# Nanobody variants against a bacterial transcriptional activator domain-containing protein

The target is a bacterial transcriptional activator domain-containing protein from Gammaproteobacteria.

Target sequence: MFAEHLKALDLARDGQWEASHEIVQAHSDSFSSLIHAYLHRVEGDQSNAAYWYRRADEEVCQLSPEAELLSLYERCAQAGI

Starting nanobody, numbered sequentially along the chain: QVQLQESGGGLVQAGSSLRLACAATGSDFSKYVFGWYRQAPGKQRGMVAIIISDDFTVYADSVKGRFTISRDNAKNTVYLQMNSLKPEDTATYYCHAVDTRLYYRSSSEAEYWGQGTQVTVSS

Predicted starting complex, target first:
Amino acid sequence: MFAEHLKALDLARDGQWEASHEIVQAHSDSFSSLIHAYLHRVEGDQSNAAYWYRRADEEVCQLSPEAELLSLYERCAQAGI
Amino acid sequence: QVQLQESGGGLVQAGSSLRLACAATGSDFSKYVFGWYRQAPGKQRGMVAIIISDDFTVYADSVKGRFTISRDNAKNTVYLQMNSLKPEDTATYYCHAVDTRLYYRSSSEAEYWGQGTQVTVSS
């Protein structure tokens, strides 16, 4: 499992937006970009979120923020990333 | 498509234990990721625990070491074992189910919530 991704998700879970953002901002892989998109979506910055979904090669998530976080944990767990 | 019903709440003294249950009916239980959330009056709803698989669970820091989420696929039920309860745990507890394969669909098609069960912890 990629420890940086899990740490970013745990920080986001706890409402520690800036700390989570700092982790994902330092990386350019697609899953870091997907978490980055999630962070901007939860803060309400839709255009910045859309940019990061594109960088992740994903469409904009339509689930609630709670459900998106669950989906990110599931993807992290299943892919070992 | 899935209906969720919570049970097991009540009024207890600090230090007590409770076990919440979330019974799922109406659809294939195995396709959902489940979680427990709680909301106290005047507060936002917050995550308590989620179960991705039997070997992957996530907890809020405030409940780690005290609460355990589990699922029983034979009974189509998700549990929350709550030990060492504190007055701060007082809230309505909600069960949440998500079909994460519907990532690009609306919430109303992918997510389901129970009606909630009240837990009140007196000091």
């Amino acid at each position: 499992m990629f420890a940086e991704h899990l740490k970013a998700l745990d920080l986001a879970r706890d409402g520690q937006w800036e700390a989570s953002h700092e982790i994902v901002q330092a990386h350019s892989d697609s899953f870091s970009s997907l978490i980055h998109a999630y962070l901007h979506r939860v803060e309400g910055d839709q255009s910045n979120a859309a940019y990061w979904y594109r960088r992740a090669d994903e469409e904009v998530c339509q689930l609630s923020p709670e459900a998106e976080l669950l989906s990110l944990y599931e993807r992290c767990a299943q892919a070992g990333i | 498509q899935v209906q969720l019903q919570e049970s097991g709440g009540g009024l207890v003294q600090a230090g007590s234990s409770l076990r919440l249950a979330c019974a799922a009916t109406g659809s294939d239980f195995s396709k959902y990721v489940f979680g427990w959330y709680r909301q106290a009056p005047g507060k936002q709803r917050g995550m308590v625990a989620i179960i991705i698989s039997d070997d992957f669970t996530v907890y809020a820091d405030s409940v780690k070491g005290r609460f355990t989420i589990s699922r029983d696929n034979a009974k189509n039920t998700v549990y929350l074992q709550m030990n060492s309860l504190k007055p701060e745990d007082t809230a309505t507890y909600y069960c949440h189910a998500v079909d994460t394969r519907l990532y690009y669909r609306s919430s109303s098609e992918a997510e389901y919530w129970g009606q909630g069960t009240q837990v009140t912890v007196s000091s």

All structures and binding changes here are computed predictions, not experimental observations.

## CDR2 and neighbouring loops

The starting design is the first reference, the running best against which a variant is judged. In F56Y + Y59R, binder Phe56 lies against target Tyr73 and Ala77, and Tyr59 hydrogen-bonds through its backbone to target Arg13. Predicted affinity is about level, so the reference stands. Tyr56 keeps Ala77 but leaves Tyr73. Arg59 retains the backbone bond, which probably needs no particular side chain.

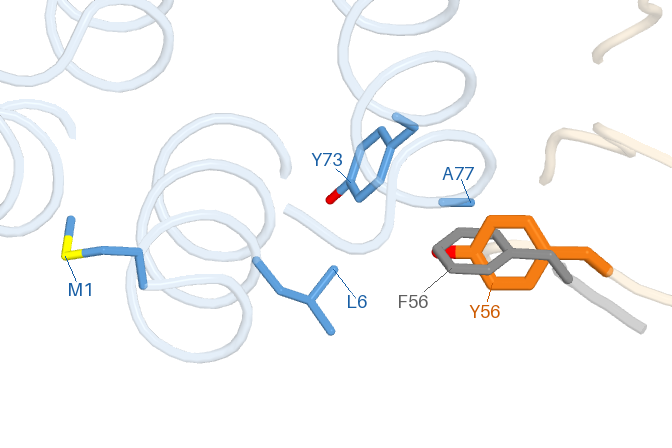
F56Y with target Met1, Leu6, Tyr73 and Ala77, showing the old side chain in gray, the new in orange and the target's residues in blue. Each close-up shows one of several predicted models, with close polar atoms joined by dashes; the description keeps to bonds found in a majority of the models.

Binder Val58 rests on target Tyr73, while Arg105 only grazes target Gln62 and Leu63. If V58M + R105T is made, the binder is expected to bind worse. Both new residues keep those contacts, but binder Tyr59 and Asp61 lose their bonds to target Arg13, which may account for the drop.

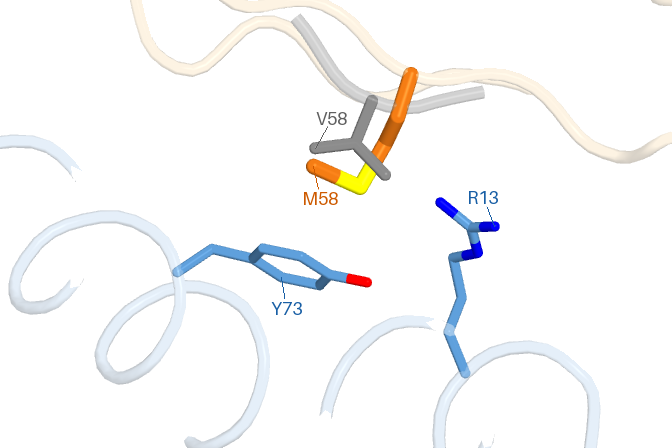
V58M with target Arg13 and Tyr73.

I50M + T100E replaces binder Ile50, which meets target Leu70 and Tyr73, and Thr100, which touches target Ser71 and hydrogen-bonds to Glu74. Modelled binding worsens. The binder shifts, putting Met50 at target Ala77 and Glu100 at Leu6, Lys7 and the like-charged Asp10. An acid at position 100 may be unwelcome beside target Glu74.

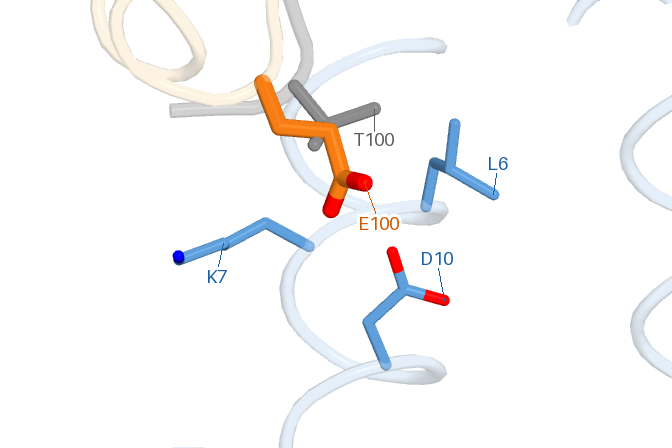
T100E with target Leu6, Lys7 and Asp10, the old binder overlaid on the new pose.

Y59F + S106P alters binder Tyr59, with its backbone bond to target Arg13, and Ser106, which brushes target Gln62. Predicted engagement improves, and this variant becomes the reference. Both contacts persist, while binder Tyr103 gains target Arg75 and Tyr104 gains a backbone bond to Gln62. Proline may steady CDR3, but the two mutations cannot be separated.

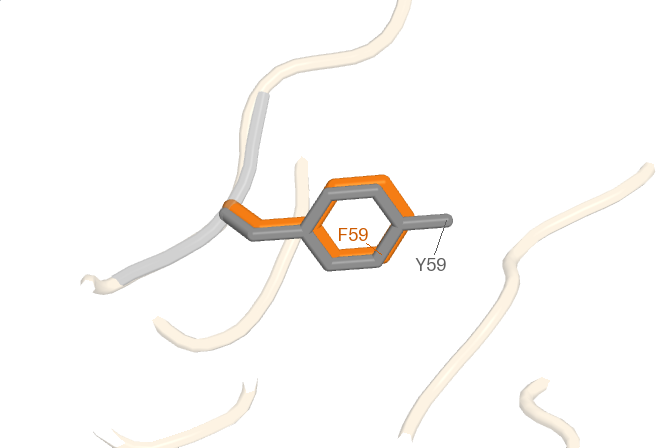
Y59F, with no target residue near enough to draw.

## CDR3 and the target surface from Glu58 to Arg75

In V98S + Y103W + S107T, binder Val98 sits on target Ala67 and Leu70, and Ser107 on Leu63. Binder Tyr103 touches target Cys61 and Arg75 and hydrogen-bonds to Gln62 and Glu68. The prediction is that binding is sharply down. Trp103 spreads over more surface, including target Leu34 and Tyr53, but lacks the Glu68 bond, and Ser98 and Thr107 hardly reach the target. Losing nonpolar cover over Leu70 is one plausible cost.

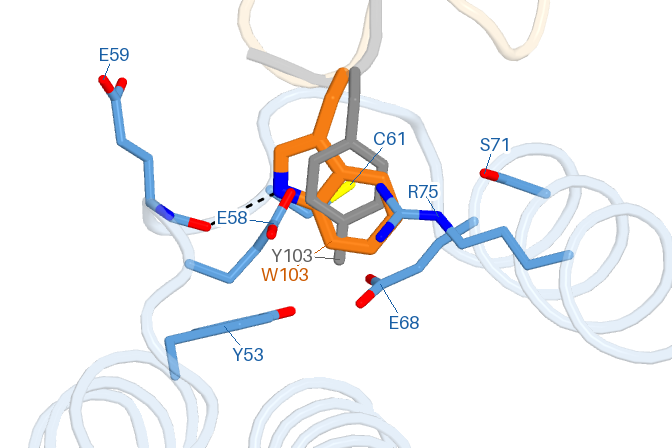
Y103W with target Tyr53, Cys61, Glu68, Arg75 and nearby residues.

V98L + T100V + R105S changes binder Val98 on target Ala67 and Leu70, Thr100 at Ser71 and Glu74, and the peripheral Arg105. Predicted affinity is roughly unchanged, and the reference stays. Leu98 extends to target Leu63 and Ser71, Val100 touches Glu74 without a hydrogen bond, and Ser105 remains marginal. Added packing may offset lost polar bonding.

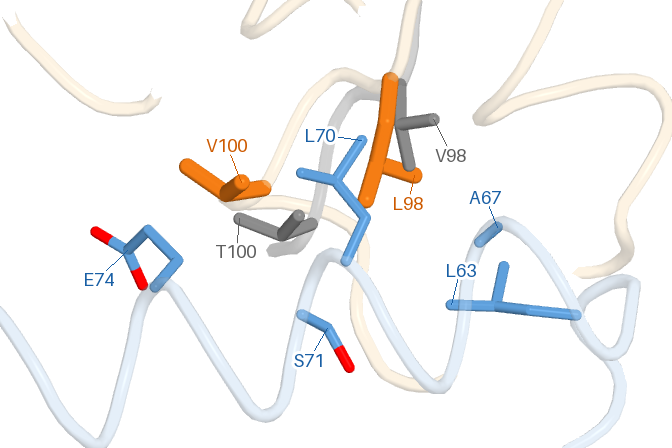
V98L and T100V with target Leu63, Ala67, Leu70, Ser71 and Glu74.

Binder Phe56 now contacts target Phe2 and Ala77, Val98 covers Ala67 and Leu70, and Pro106 skims Gln62. With F56L + V98L + P106S, the binder is expected to bind much worse. Leu56 loses target Phe2, Ser106 has no lasting contact, and binder Tyr104 releases Glu59 and Gln62. Leu98 packs as in the previous variant, so the missing ring or proline is the likelier cause.

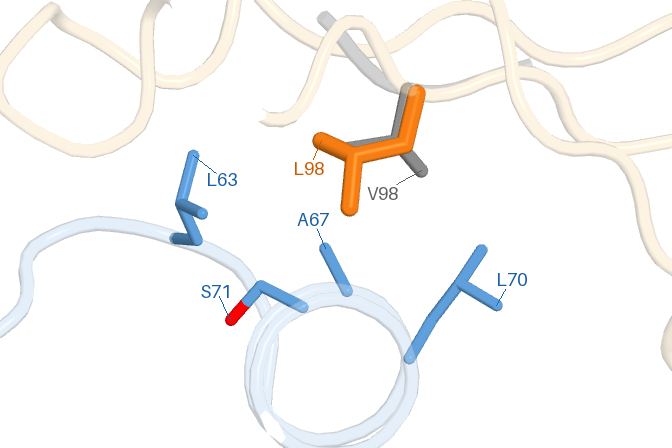
V98L with target Leu63, Ala67, Leu70 and Ser71.

F59R + Y104E + R105T involves binder Phe59, backbone-bonded to target Arg13, the peripheral Arg105, and Tyr104, which lies on target Glu59 and hydrogen-bonds to Glu58 and Gln62. Computed binding weakens. Arg59 and Thr105 keep the old contacts, but Glu104 loses the hydrogen bonds and faces target Glu59, probably with some repulsion. Binder Asp61 also loses its salt bridge to target Arg13.

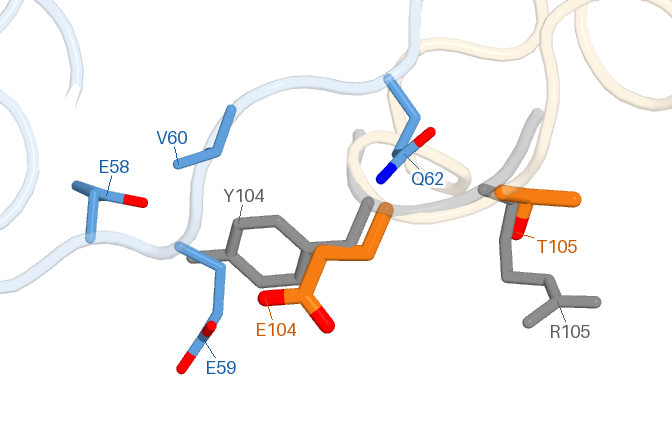
Y104E and R105T with target Glu58, Glu59, Val60 and Gln62.

L102V + Y103T + Y104P replaces binder Leu102, which skims target Leu63, and the two tyrosines that bond to target Glu58, Gln62 and Glu68. Predicted engagement is greatly reduced. None of the new residues holds a persistent contact, suggesting that this smaller set cannot keep the loop tip on the target.

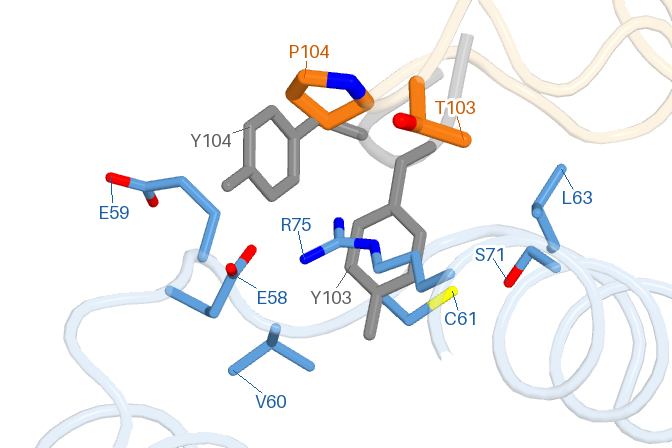
Y103T and Y104P with target Glu58 to Cys61, Leu63, Ser71 and Arg75.

In D54E + T100V, binder Asp54 has no regular partner, and Thr100 hydrogen-bonds to target Glu74. Binding is predicted to be down. Glu54 also stays clear, while Val100 touches target Ser71 and Glu74 but cannot form the bond. That loss may matter when position 98 is still valine, though an effect of Glu54 is not excluded.

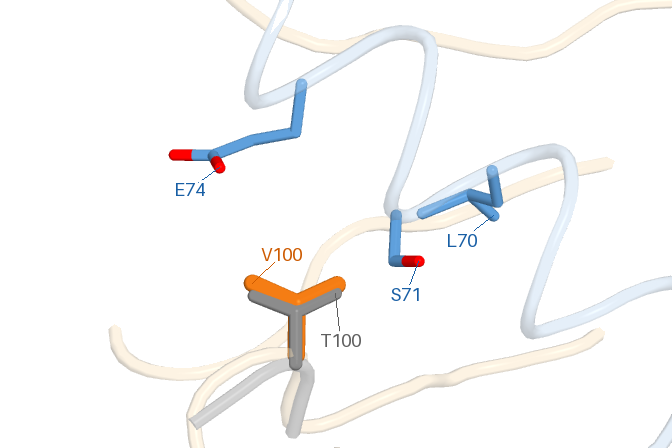
T100V with target Leu70, Ser71 and Glu74.

H96L + V98L + T100V changes binder His96 on target Glu66 and Ala67, Val98 on Ala67 and Leu70, and Thr100 at Ser71 and Glu74. Predicted affinity rises, making this the reference. Leu96 covers target Ala67 and Leu70, Leu98 spans Leu63, Leu70 and Ser71, and Val100 meets Glu74. Binder Tyr37 gains a bond to the target Glu66 backbone and Met47 reaches Leu69 and Tyr73, although binder Tyr103 loses its bonds to Gln62 and Glu68.

The level result for V98L + T100V + R105S points to Leu96 completing a nonpolar patch around target Leu70, but that comparison also differs at position 105.

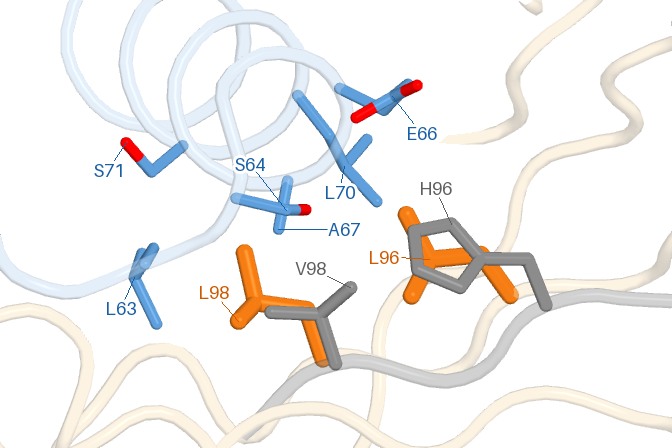
V98L and H96L with target Leu63, Glu66, Ala67, Leu70 and nearby residues.

## CDR2 and the target surface around Tyr73

Binder Ile52 and Val100 both touch target Glu74, and Phe56 touches Ala77. If I52D + F56I + V100L is made, the binder is expected to bind far worse. No reliable pose emerges, so the new contacts are unknown. Placing Asp52 near target Glu74 could be repulsive, but this is conjecture.

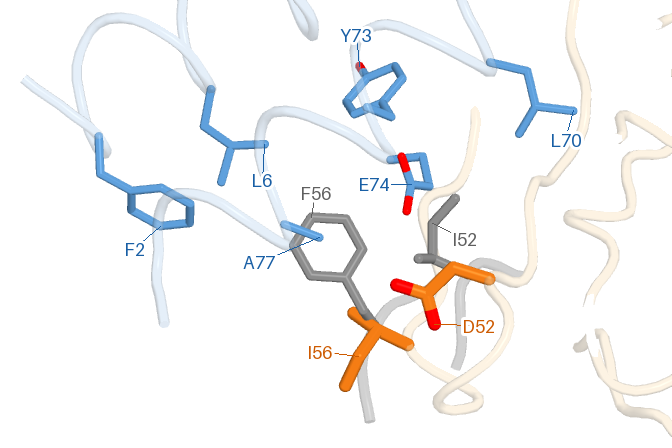
I52D and F56I overlaid on the earlier design's pose, with target Phe2, Leu6, Leu70, Tyr73, Glu74 and Ala77.

F56E + L98F replaces binder Phe56 at target Ala77 and Leu98 at Leu63, Leu70 and Ser71. Modelled binding worsens greatly. Phe98 keeps the same partners, but Glu56 only grazes target Ala77 and Gln78, and binder Met47 leaves Leu69 and Tyr73. A carboxylate probably suits this nonpolar edge poorly, and the bulkier Phe98 may also shift the binder.

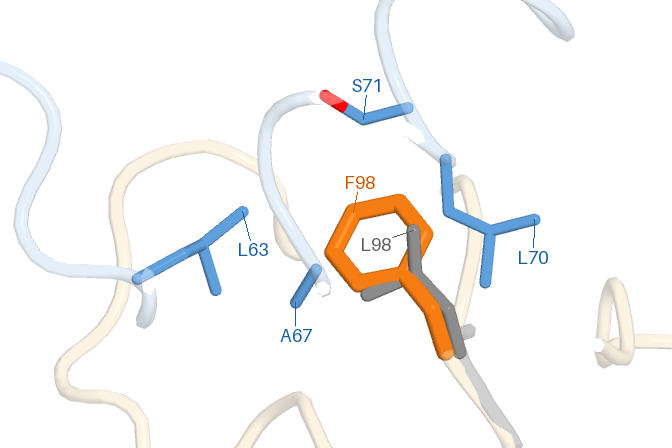
L98F with target Leu63, Ala67, Leu70 and Ser71.

In V58Y + Y103M, binder Val58 contacts target Arg13 and Tyr73, while Tyr103 now touches Leu63 and hydrogen-bonds to Arg75. Predicted engagement is reduced. Tyr58 trades target Arg13 for Leu6, and Met103 keeps only Leu63. Losing the Arg75 bond may contribute.

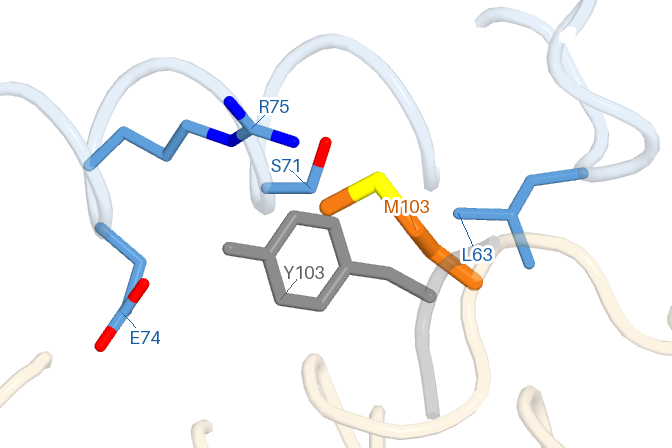
Y103M with target Leu63, Ser71, Glu74 and Arg75.

V58R + R101S changes the same binder Val58, at target Arg13 and Tyr73, along with Arg101, which has no stable contact. Binding is predicted to be up, and the variant becomes the reference. Arg58 lies along target Leu6 and Tyr73 and forms a salt bridge with Asp10, despite the like charge of target Arg13 nearby. Binder Phe56 regains target Phe2, while Ser101 stays clear. The salt bridge, which neither Met58 nor Tyr58 can form, is a likely reason, though R101S may contribute.

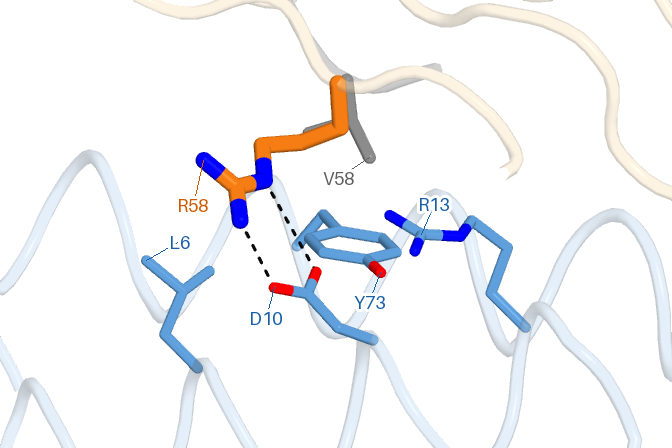
V58R with target Leu6, Asp10, Arg13 and Tyr73.

## The base and tip of CDR3

In Y104T + A110W, binder Tyr104 by now only brushes target Glu58, and Ala110 skims Leu63. Predicted affinity is about the same, and neither mutation is kept. Thr104 makes no lasting contact and Trp110 remains marginal, so both positions seem peripheral in this pose.

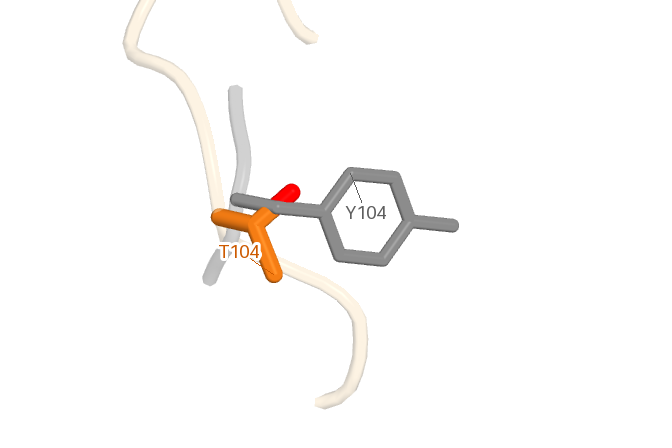
Y104T, with no target residue near enough to draw.

Binder Leu96 covers target Ala67 and Leu70, Tyr103 now rests on Glu74, and Tyr104 brushes Glu58. With L96Y + Y103E + Y104N, the binder is expected to bind much worse. Tyr96 adds a hydrogen bond to the target Ala67 backbone and Asn104 one to Glu59, but Glu103 disengages. Binder Tyr37 loses its bond to target Glu66, and Met47 leaves Leu70. Crowding at position 96 or repulsion between Glu103 and target Glu74 may outweigh the new bonds.

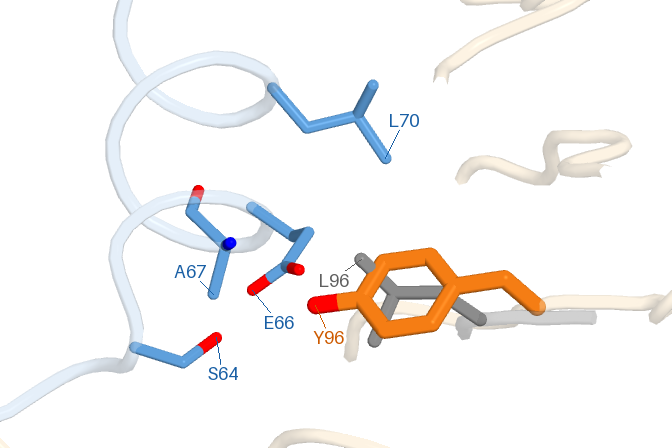
L96Y with target Ser64, Glu66, Ala67 and Leu70.

## What the target wants

The best design carries V58R + Y59F + H96L + V98L + T100V + R101S + S106P. It is predicted to bind far better than the start, with a confidently modelled interface.

Final sequence: QVQLQESGGGLVQAGSSLRLACAATGSDFSKYVFGWYRQAPGKQRGMVAIIISDDFTRFADSVKGRFTISRDNAKNTVYLQMNSLKPEDTATYYCLALDVSLYYRPSSEAEYWGQGTQVTVSS

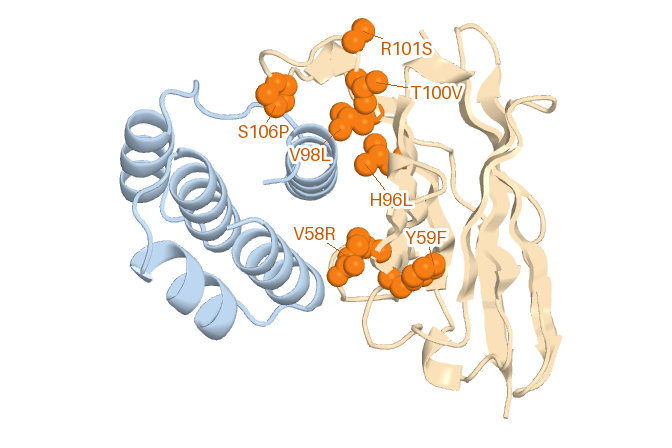
The final complex, with the target in pale blue, the binder in pale orange and side chains that differ from the start as orange spheres.

The predictions favor nonpolar cover over the target helix bearing Ala67, Leu70 and Tyr73. Binder Val33, Met47, Ile50 and Ile52 supply part of it, and leucines at 96 and 98 extend it, with Val100 acceptable alongside them. An aromatic ring at binder position 56 suits target Phe2 and Ala77.

Around that patch, they favor matched charges: binder Arg58 with target Asp10, binder Asp61 with target Arg13, and binder Arg45 with target Glu66. Binder Tyr37, Phe59 and Glu111 add hydrogen bonds to target Glu66, Arg13 and Ser64, respectively. Tyr103 is worth keeping, since every variant replacing it fares worse, and Pro106 may help shape the loop.

They disfavor new acids at binder positions 52, 56, 100, 103 and 104, aromatic rings at 96 or 98, and serine at 98. Extra contacts alone do not ensure better predicted binding. Every variant combines mutations, so each single-position preference remains an inference.